Mutating a nanobody against an HTH gntR-type domain-containing protein

The starting design was a 119-residue nanobody that rested all three CDR loops against helices and loops of its target, an HTH gntR-type domain-containing protein. The structures and binding effects described here were predicted by computation, not measured in experiments.

Target sequence: MPVPITEAVSPRRLIRDEVFERLLDAIVGGDLTPGEQLYDAEIEKWAGVSRTPVREALNQLAAMGLVEILPQKRTRVTPINPARLRGLIETTGTLLSGVARDATPFLTDADKQKLRDFQERISGGTDRLDRDRALTESFINVFVRRLDNKTIARLANRHLPEVRRALIVAPTSEAFEKAQPFVGPIVDAAMAGDGKAVAQGVAGYWNEGLITVVEEFEALERNS

Starting nanobody: QVKLEESGGGLVQAGRSLRLSCAASEHLSENFTVGWFRQAPGKERESVAVIKLFFGRTSYADSVKGRFTISRDNAKKTLYLQMNSLKPEDTAVYYCAARRSGYRQWDSWGQGTQVTVSS

Predicted structure:
């Protein structure tokens, strides 16, 4: 899950948040695929809840770009749009590059160990869900949580899920492979406390590595 | 890697029914899509019936709608294909297959079971 933001909530908000989190995980992980139709009654039955928290969760997912609410109450998982995806990868790359730069002087020994563990976990041919989990928990969240900026955490939680989804549901894992060569230099720079080099590496990881997933979806459009 | 094994094929008269089973080596979670494919002599393999385990959504080839039903038994790790009102055109080797729902390629296949429908 994304970096948590905790506040006091009513029982209805807790139910809506549970439905939201379960649907978010299903969409990001590809259990609910791009373009797939969503029906309120089906979600109500699946989650064991009434319509109101379902609609509230769907509206929240729509605000994140993961669900589309269409005319005549049709709801679907947002199809992947290559132009939008390119903008999201570029924007999140810029955000996380700066986050990583600014967090690097404050990394603890435990943070640094997580970065080494990340490097090891992705060095073997792991599937995309394992790579996504490692990237999120042992890389992105290390820097985001260390910097402890609530606004940054909200921006990351809002926009990264759509990028993560694309990487998981892509035709291949080539974007992760293209990003791989940046990992060693990023980790080395983080160990040395060199925030400028970390930022440069993260920018490369996103804008030269992960960005290549856009080409896979462009190819799908041309061949459909 | 899920291992799949089909059973229940055989020779059957047109108009009759047959039920195919597919045993999975492990319990298939909600994040899988599973299905039945068939390949008639001299033809390409085609999708027959698919169930996406998230929500239990099913889909069927037009040629079998209303006659075939895909189902599963979670406790037994078994996928079923109930084939009613069989026609000679349904003669084929039937394959069980599985994939993770978010992935595009079917990467787990059974060895197939022959179904022959006589007129």
């Amino acid at each position: 899950m994304p970096v948590p933001i905790t506040e006091a909530v009513s029982p209805r908000r807790l139910i809506r948040d549970e439905v939201f989190e379960r649907l978010l995980d299903a969409i990001v992980g590809g259990d609910l695929t791009p373009g797939e139709q969503l029906y309120d009654a089906e979600i109500e039955k699946w989650a064991g809840v009434s319509r109101t928290p379902v609609r509230e969760a769907l509206n929240q997912l729509a605000a994140m770009g993961l669900v589309e609410i269409l005319p005549q109450k049709r709801t679907r998982v947002t199809p992947i749009n290559p132009a939008r995806l390119r903008g999201l990868i570029e924007t999140t790359g810029t955000l996380l590059s700066g986050v990583a730069r600014d967090a690097t002087p404050f990394l603890t020994d435990a943070d640094k160990q997580k970065l080494r563990d990340f490097q090891e976990r992705i060095s073997g041919g792991t599937d995309r869900l394992d790579r996504d989990r490692a990237l999120t928990e042992s890389f992105i969240n290390v820097f985001v949580r260390r910097l402890d900026n609530k606004t940054i955490a909200r921006l990351a939680n809002r926009h990264l899920p759509e990028v993560r989804r694309a990487l998981i549901v892509a035709p291949t894992s080539e974007a992760f492979e293209k990003a791989q060569p940046f990992v060693g230099p990023i980790v080395d720079a983080a160990m040395a406390g060199d925030g400028k080099a970390v930022a440069q590496g993260v920018a490369g990881y996103w804008n030269e590595g992960l960005i290549t997933v856009v080409e896979e979806f462009e190819a799908l459009e041309r061949n459909s | 890697q899920v291992k799949l094994e089909e059973s229940g094929g055989g020779l059957v008269q047109a108009g009759r029914s047959l039920r195919l089973s597919c045993a999975a080596s492990e319990h298939l979670s909600e994040n899988f899509t599973v299905g039945w494919f068939r390949q008639a002599p001299g033809k390409e393999r085609e999708s027959v019936a698919v169930i996406k385990l998230f929500f239990g959504r099913t889909s069927y080839a037009d040629s079998v709608k209303g006659r075939f039903t895909i189902s599963r038994d979670n406790a037994k790790k078994t996928l079923y294909l109930q084939m009613n009102s069989l026609k000679p055109e349904d003669t084929a080797v039937y394959y069980c297959a599985a994939r993770r729902s978010g992935y595009r390629q079917w990467d787990s296949w059974g060895q197939g079971t022959q179904v022959t429908v006589s007129s």

Residues are numbered sequentially along each chain, not by an antibody scheme. In CDR2, Phe54 and Phe55 lay on a hydrophobic patch around target Leu32 and Trp46, while Lys52 and Arg57 paired with nearby target glutamates. CDR1 touched target Asp31, and CDR3 reached from the target's Gly30 loop to its Arg128, Leu129 and Pro171. Each variant was compared with the baseline, the best design up to that point.

The first mutation, F54I, replaced a CDR2 ring that touched target Ala26, Asp31, Leu32 and Trp46. In silico it looked like a large upgrade, and it became the baseline. Ile54 kept all those partners except Ala26. Binder Glu30 now reached target Trp46 and binder Phe55 reached target Ile43, although Lys52 lost its packing against target Glu36. The smaller, branched side chain probably let neighbouring residues settle onto the patch.

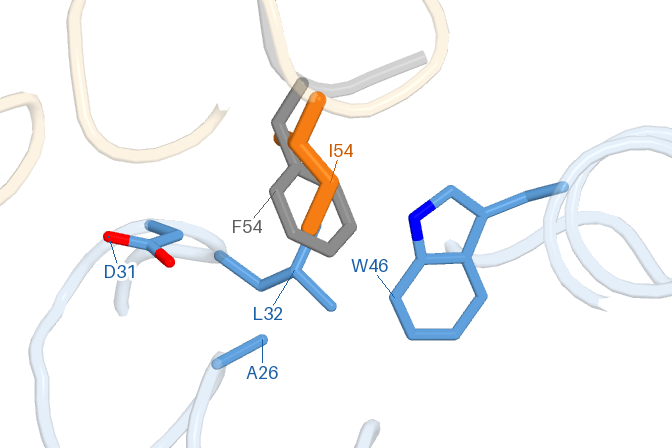
F54I beside target Ala26, Asp31, Leu32 and Trp46, with the old side chain gray, the new one orange and target residues blue. These views use one predicted model apiece and draw its polar contacts as dashes; some don't hold up in repeat predictions, and the text doesn't count them.

In CDR3, Y103V replaced a tyrosine that lay along target Asp127, Arg128 and Leu129, hydrogen-bonding to Asp127 and the Leu129 backbone. Predicted affinity went down, and the tyrosine stayed. Valine made no lasting contact, presumably because its short side chain could neither reach as far nor form hydrogen bonds.

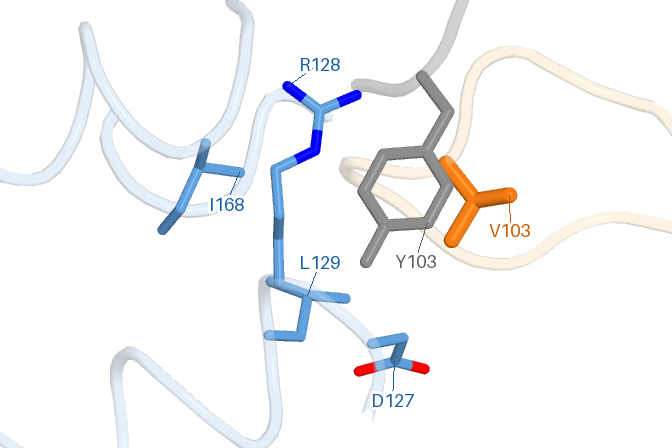
Y103V with target Asp127, Arg128, Leu129 and Ile168.

T33A trimmed a CDR1 threonine that had no consistent partner on the target. The computed outcome was a loss, so it was set aside. Alanine had no partner either, and binder Tyr103 even gained a hydrogen bond to the target Arg128 backbone. The contacts did not explain this result.

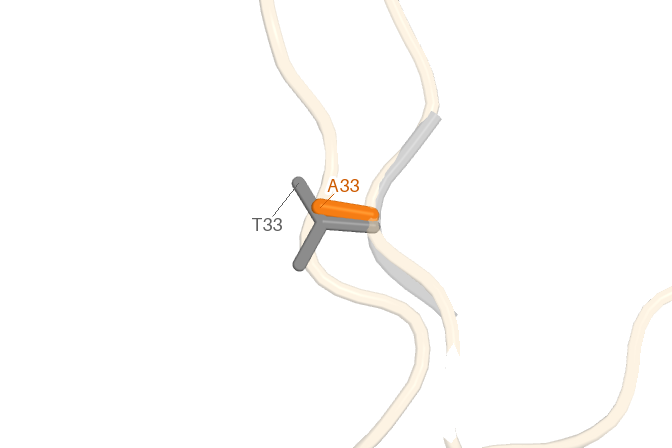
T33A, with no target residue near enough to draw.

The next variant combined I54F, restoring the ring beside target Asp31, Leu32 and Trp46, with R104P, at a CDR3 arginine resting on target Pro171. It was predicted to bind far less tightly than the baseline and was dropped. The nanobody could not be placed reliably. Undoing F54I probably hurt, and proline may have constrained CDR3, but their shares could not be separated.

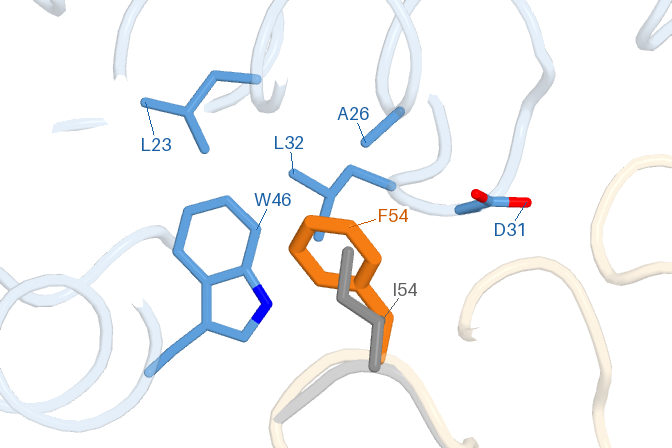
I54F with target Leu23, Ala26, Asp31, Leu32 and Trp46.

F55M exchanged the CDR2 ring that covered target Leu32, Glu42, Ile43 and Trp46. In the model it looked like a wash, and Phe55 was retained. Methionine touched the same residues, suggesting that a long hydrophobic chain could stand in for the ring.

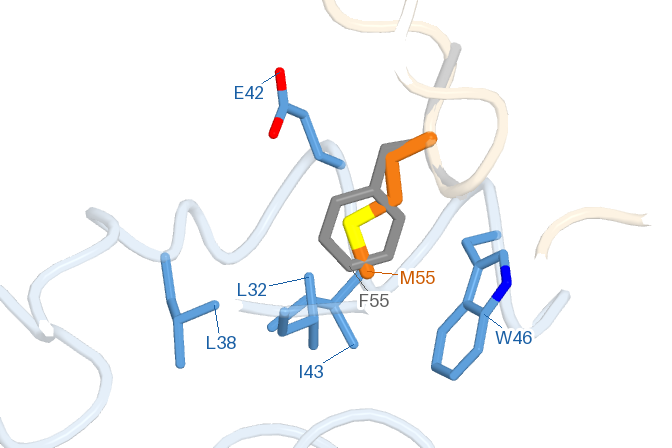
F55M with target Leu32, Leu38, Glu42, Ile43 and Trp46.

R57Q changed a CDR2 arginine that formed salt bridges with target Glu36 and Glu42, hydrogen-bonded to the Gln37 backbone and leaned on Tyr39. Expected affinity fell sharply, and the mutation was discarded. No dependable binding arrangement emerged. Glutamine is polar but neutral, so losing the positive charge beside two acids was a likely cause.

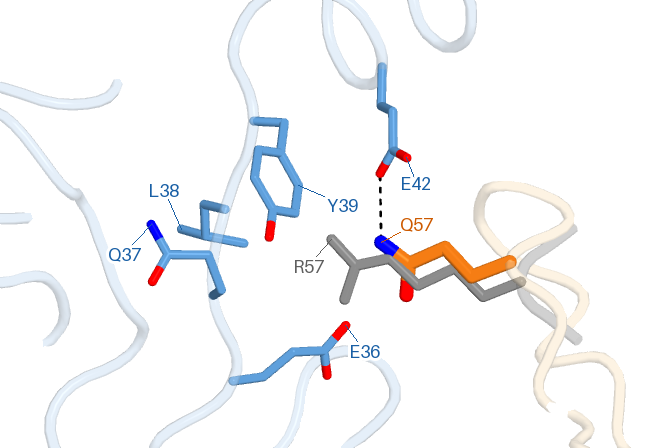
R57Q with target Glu36, Gln37, Tyr39 and Glu42.

G102A added a methyl group where the CDR3 backbone hydrogen-bonded to the backbone of target Gly30. The predicted result was a gain, making this the baseline. Ala102 preserved the bond and also packed against Gly30, apparently filling a small space without disturbing the loop.

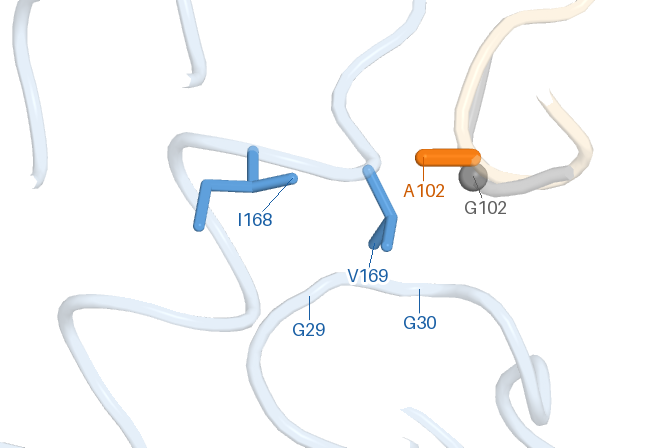
G102A with target Gly29, Gly30, Ile168 and Val169.

R57N revisited the arginine spanning target Glu36 and Glu42. This variant was modelled as binding less tightly, so arginine remained. Asparagine only grazed Glu42, and a new hydrogen bond from binder Tyr103 to the target Arg128 backbone did not make up the difference. Again, a neutral amide seemed unable to replace the salt bridges.

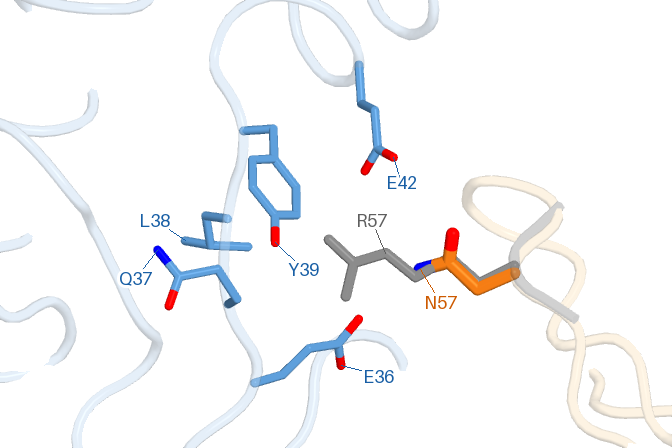
R57N with target Glu36, Gln37, Tyr39 and Glu42.

N31R in CDR1 came together with S101T in CDR3. Binder Asn31 had rested on target Asp31, while Ser101 only brushed target Gly30, Asp31 and Thr33. Computationally the pair looked like an upgrade, and both were carried forward. Each new side chain packed against Asp31. Threonine's extra methyl may have improved the fit, and arginine may have suited the acidic surroundings, but neither was tested alone.

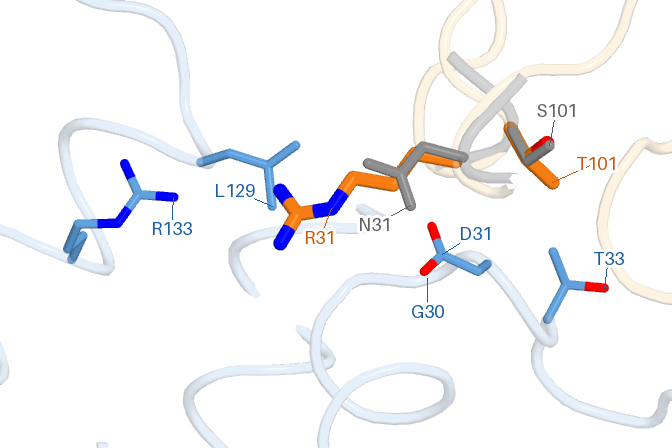
N31R and S101T with target Gly30, Asp31, Thr33, Leu129 and Arg133.

Y103D put an acid in place of the tyrosine, which by then hydrogen-bonded to target Asp127 and the backbones of Arg128 and Leu129. Predicted affinity held steady, leaving the baseline unchanged. Asp103 made only glancing contact with Arg128, while binder Arg31 gained a salt bridge to target Asp25. That bridge, or an attraction to Arg128 that valine could not offer, may have offset the lost contacts.

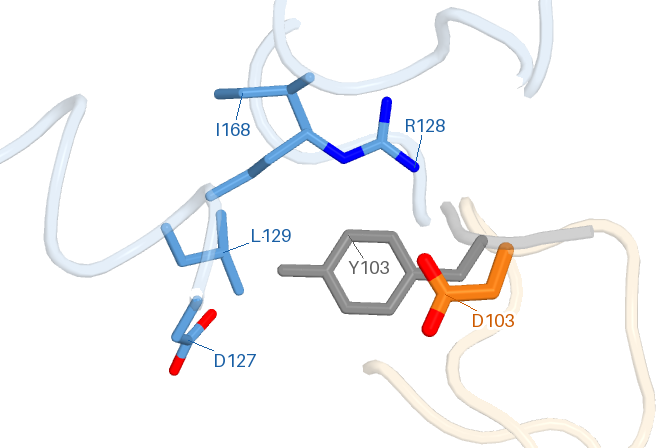
Y103D with target Asp127, Arg128, Leu129 and Ile168.

E30R reversed the charge of a CDR1 glutamate that lay against target Trp46 and hydrogen-bonded to it. The computed outcome was a loss, and Glu30 was kept. Arginine gave up both interactions and sat near target Arg22, where the like charges probably repelled.

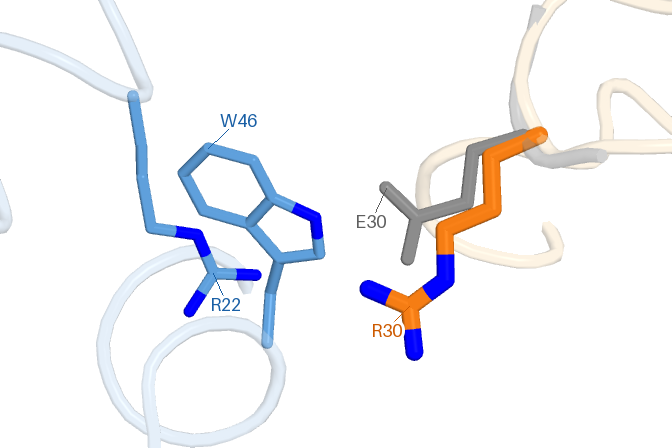
E30R with target Arg22 and Trp46.

F55T substituted a small polar residue for the ring on target Leu32, Glu42, Ile43 and Trp46. The variant was predicted to bind far less tightly and was rejected. Threonine merely skimmed target Leu32, Glu36 and Glu42, and binder Arg100 came away from target Leu129. Together with F55M, this suggested that hydrophobic bulk mattered more here than aromaticity.

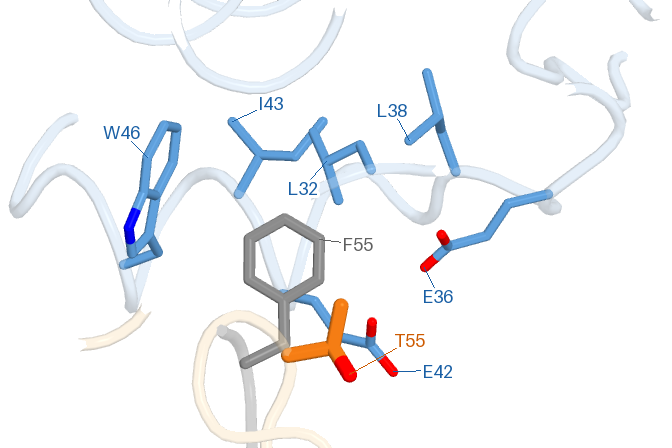
F55T with target Leu32, Glu36, Glu42, Ile43 and Trp46.

R57W and R100G replaced two arginines, one paired with target Glu36 and Glu42, the other in CDR3 against target Leu129. In silico this looked like a large downgrade, and neither was adopted. The binding position became uncertain. Earlier variants made the loss of Arg57 a plausible cause, although glycine could also have loosened CDR3.

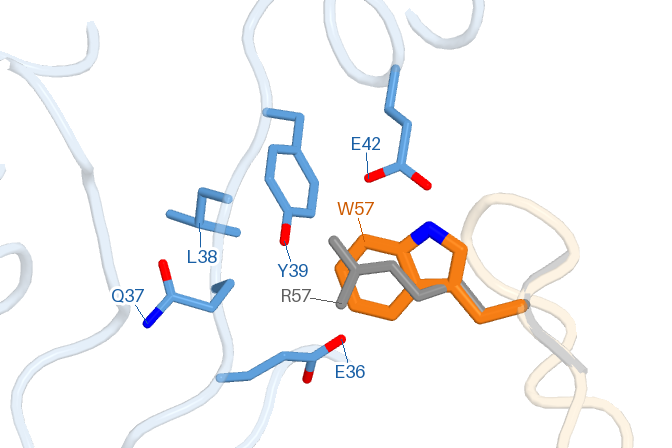
R57W laid onto the earlier design's pose, with target Glu36, Gln37, Tyr39 and Glu42.

K52N shortened a CDR2 lysine that hydrogen-bonded to the target Asp31 backbone and formed a salt bridge with Glu36. Modelled affinity dropped steeply, so lysine stayed. Asparagine scarcely reached Asp31, and binder Arg57, Arg100 and Arg104 lost their packing against target Glu36, Leu129 and Pro171, respectively. Such widespread losses suggested that Lys52 helped seat the whole nanobody.

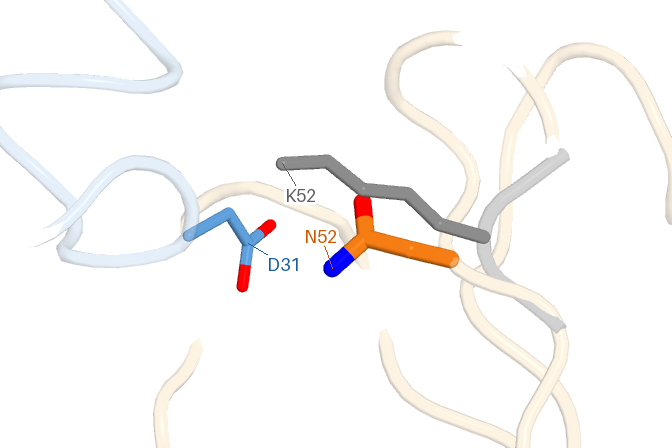
K52N with target Asp31, the old binder laid onto the new pose.

The best design overall carried N31R, F54I, S101T and G102A. It was predicted to bind far better than the starting design, through a confidently modelled interface.

Final nanobody: QVKLEESGGGLVQAGRSLRLSCAASEHLSERFTVGWFRQAPGKERESVAVIKLIFGRTSYADSVKGRFTISRDNAKKTLYLQMNSLKPEDTAVYYCAARRTAYRQWDSWGQGTQVTVSS

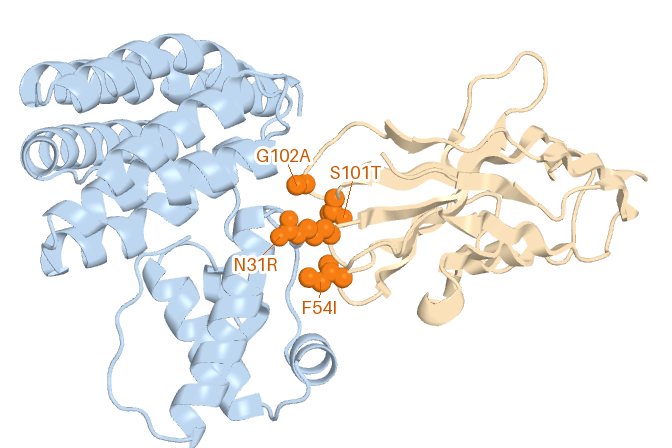
The final complex, with the target pale blue, the binder pale orange and side chains that differ from the start as orange spheres.

The predictions favored a binder anchored by CDR2, with long, positive Lys52 and Arg57 facing the acidic patch of target Glu36 and Glu42. On the target's Leu32 and Trp46 patch, they preferred isoleucine to phenylalanine at binder position 54, and a large hydrophobic residue, phenylalanine or methionine, at 55. Around this core they favored binder Glu30 against target Trp46, Ala102 against target Gly30, and the Arg31 and Thr101 pair against target Asp31. Tyrosine and aspartate were both tolerated at binder position 103. The choices predicted to weaken the binder included neutral amides at 52 or 57, a small polar residue at 55, a positive charge at 30, valine at 103 and alanine at 33.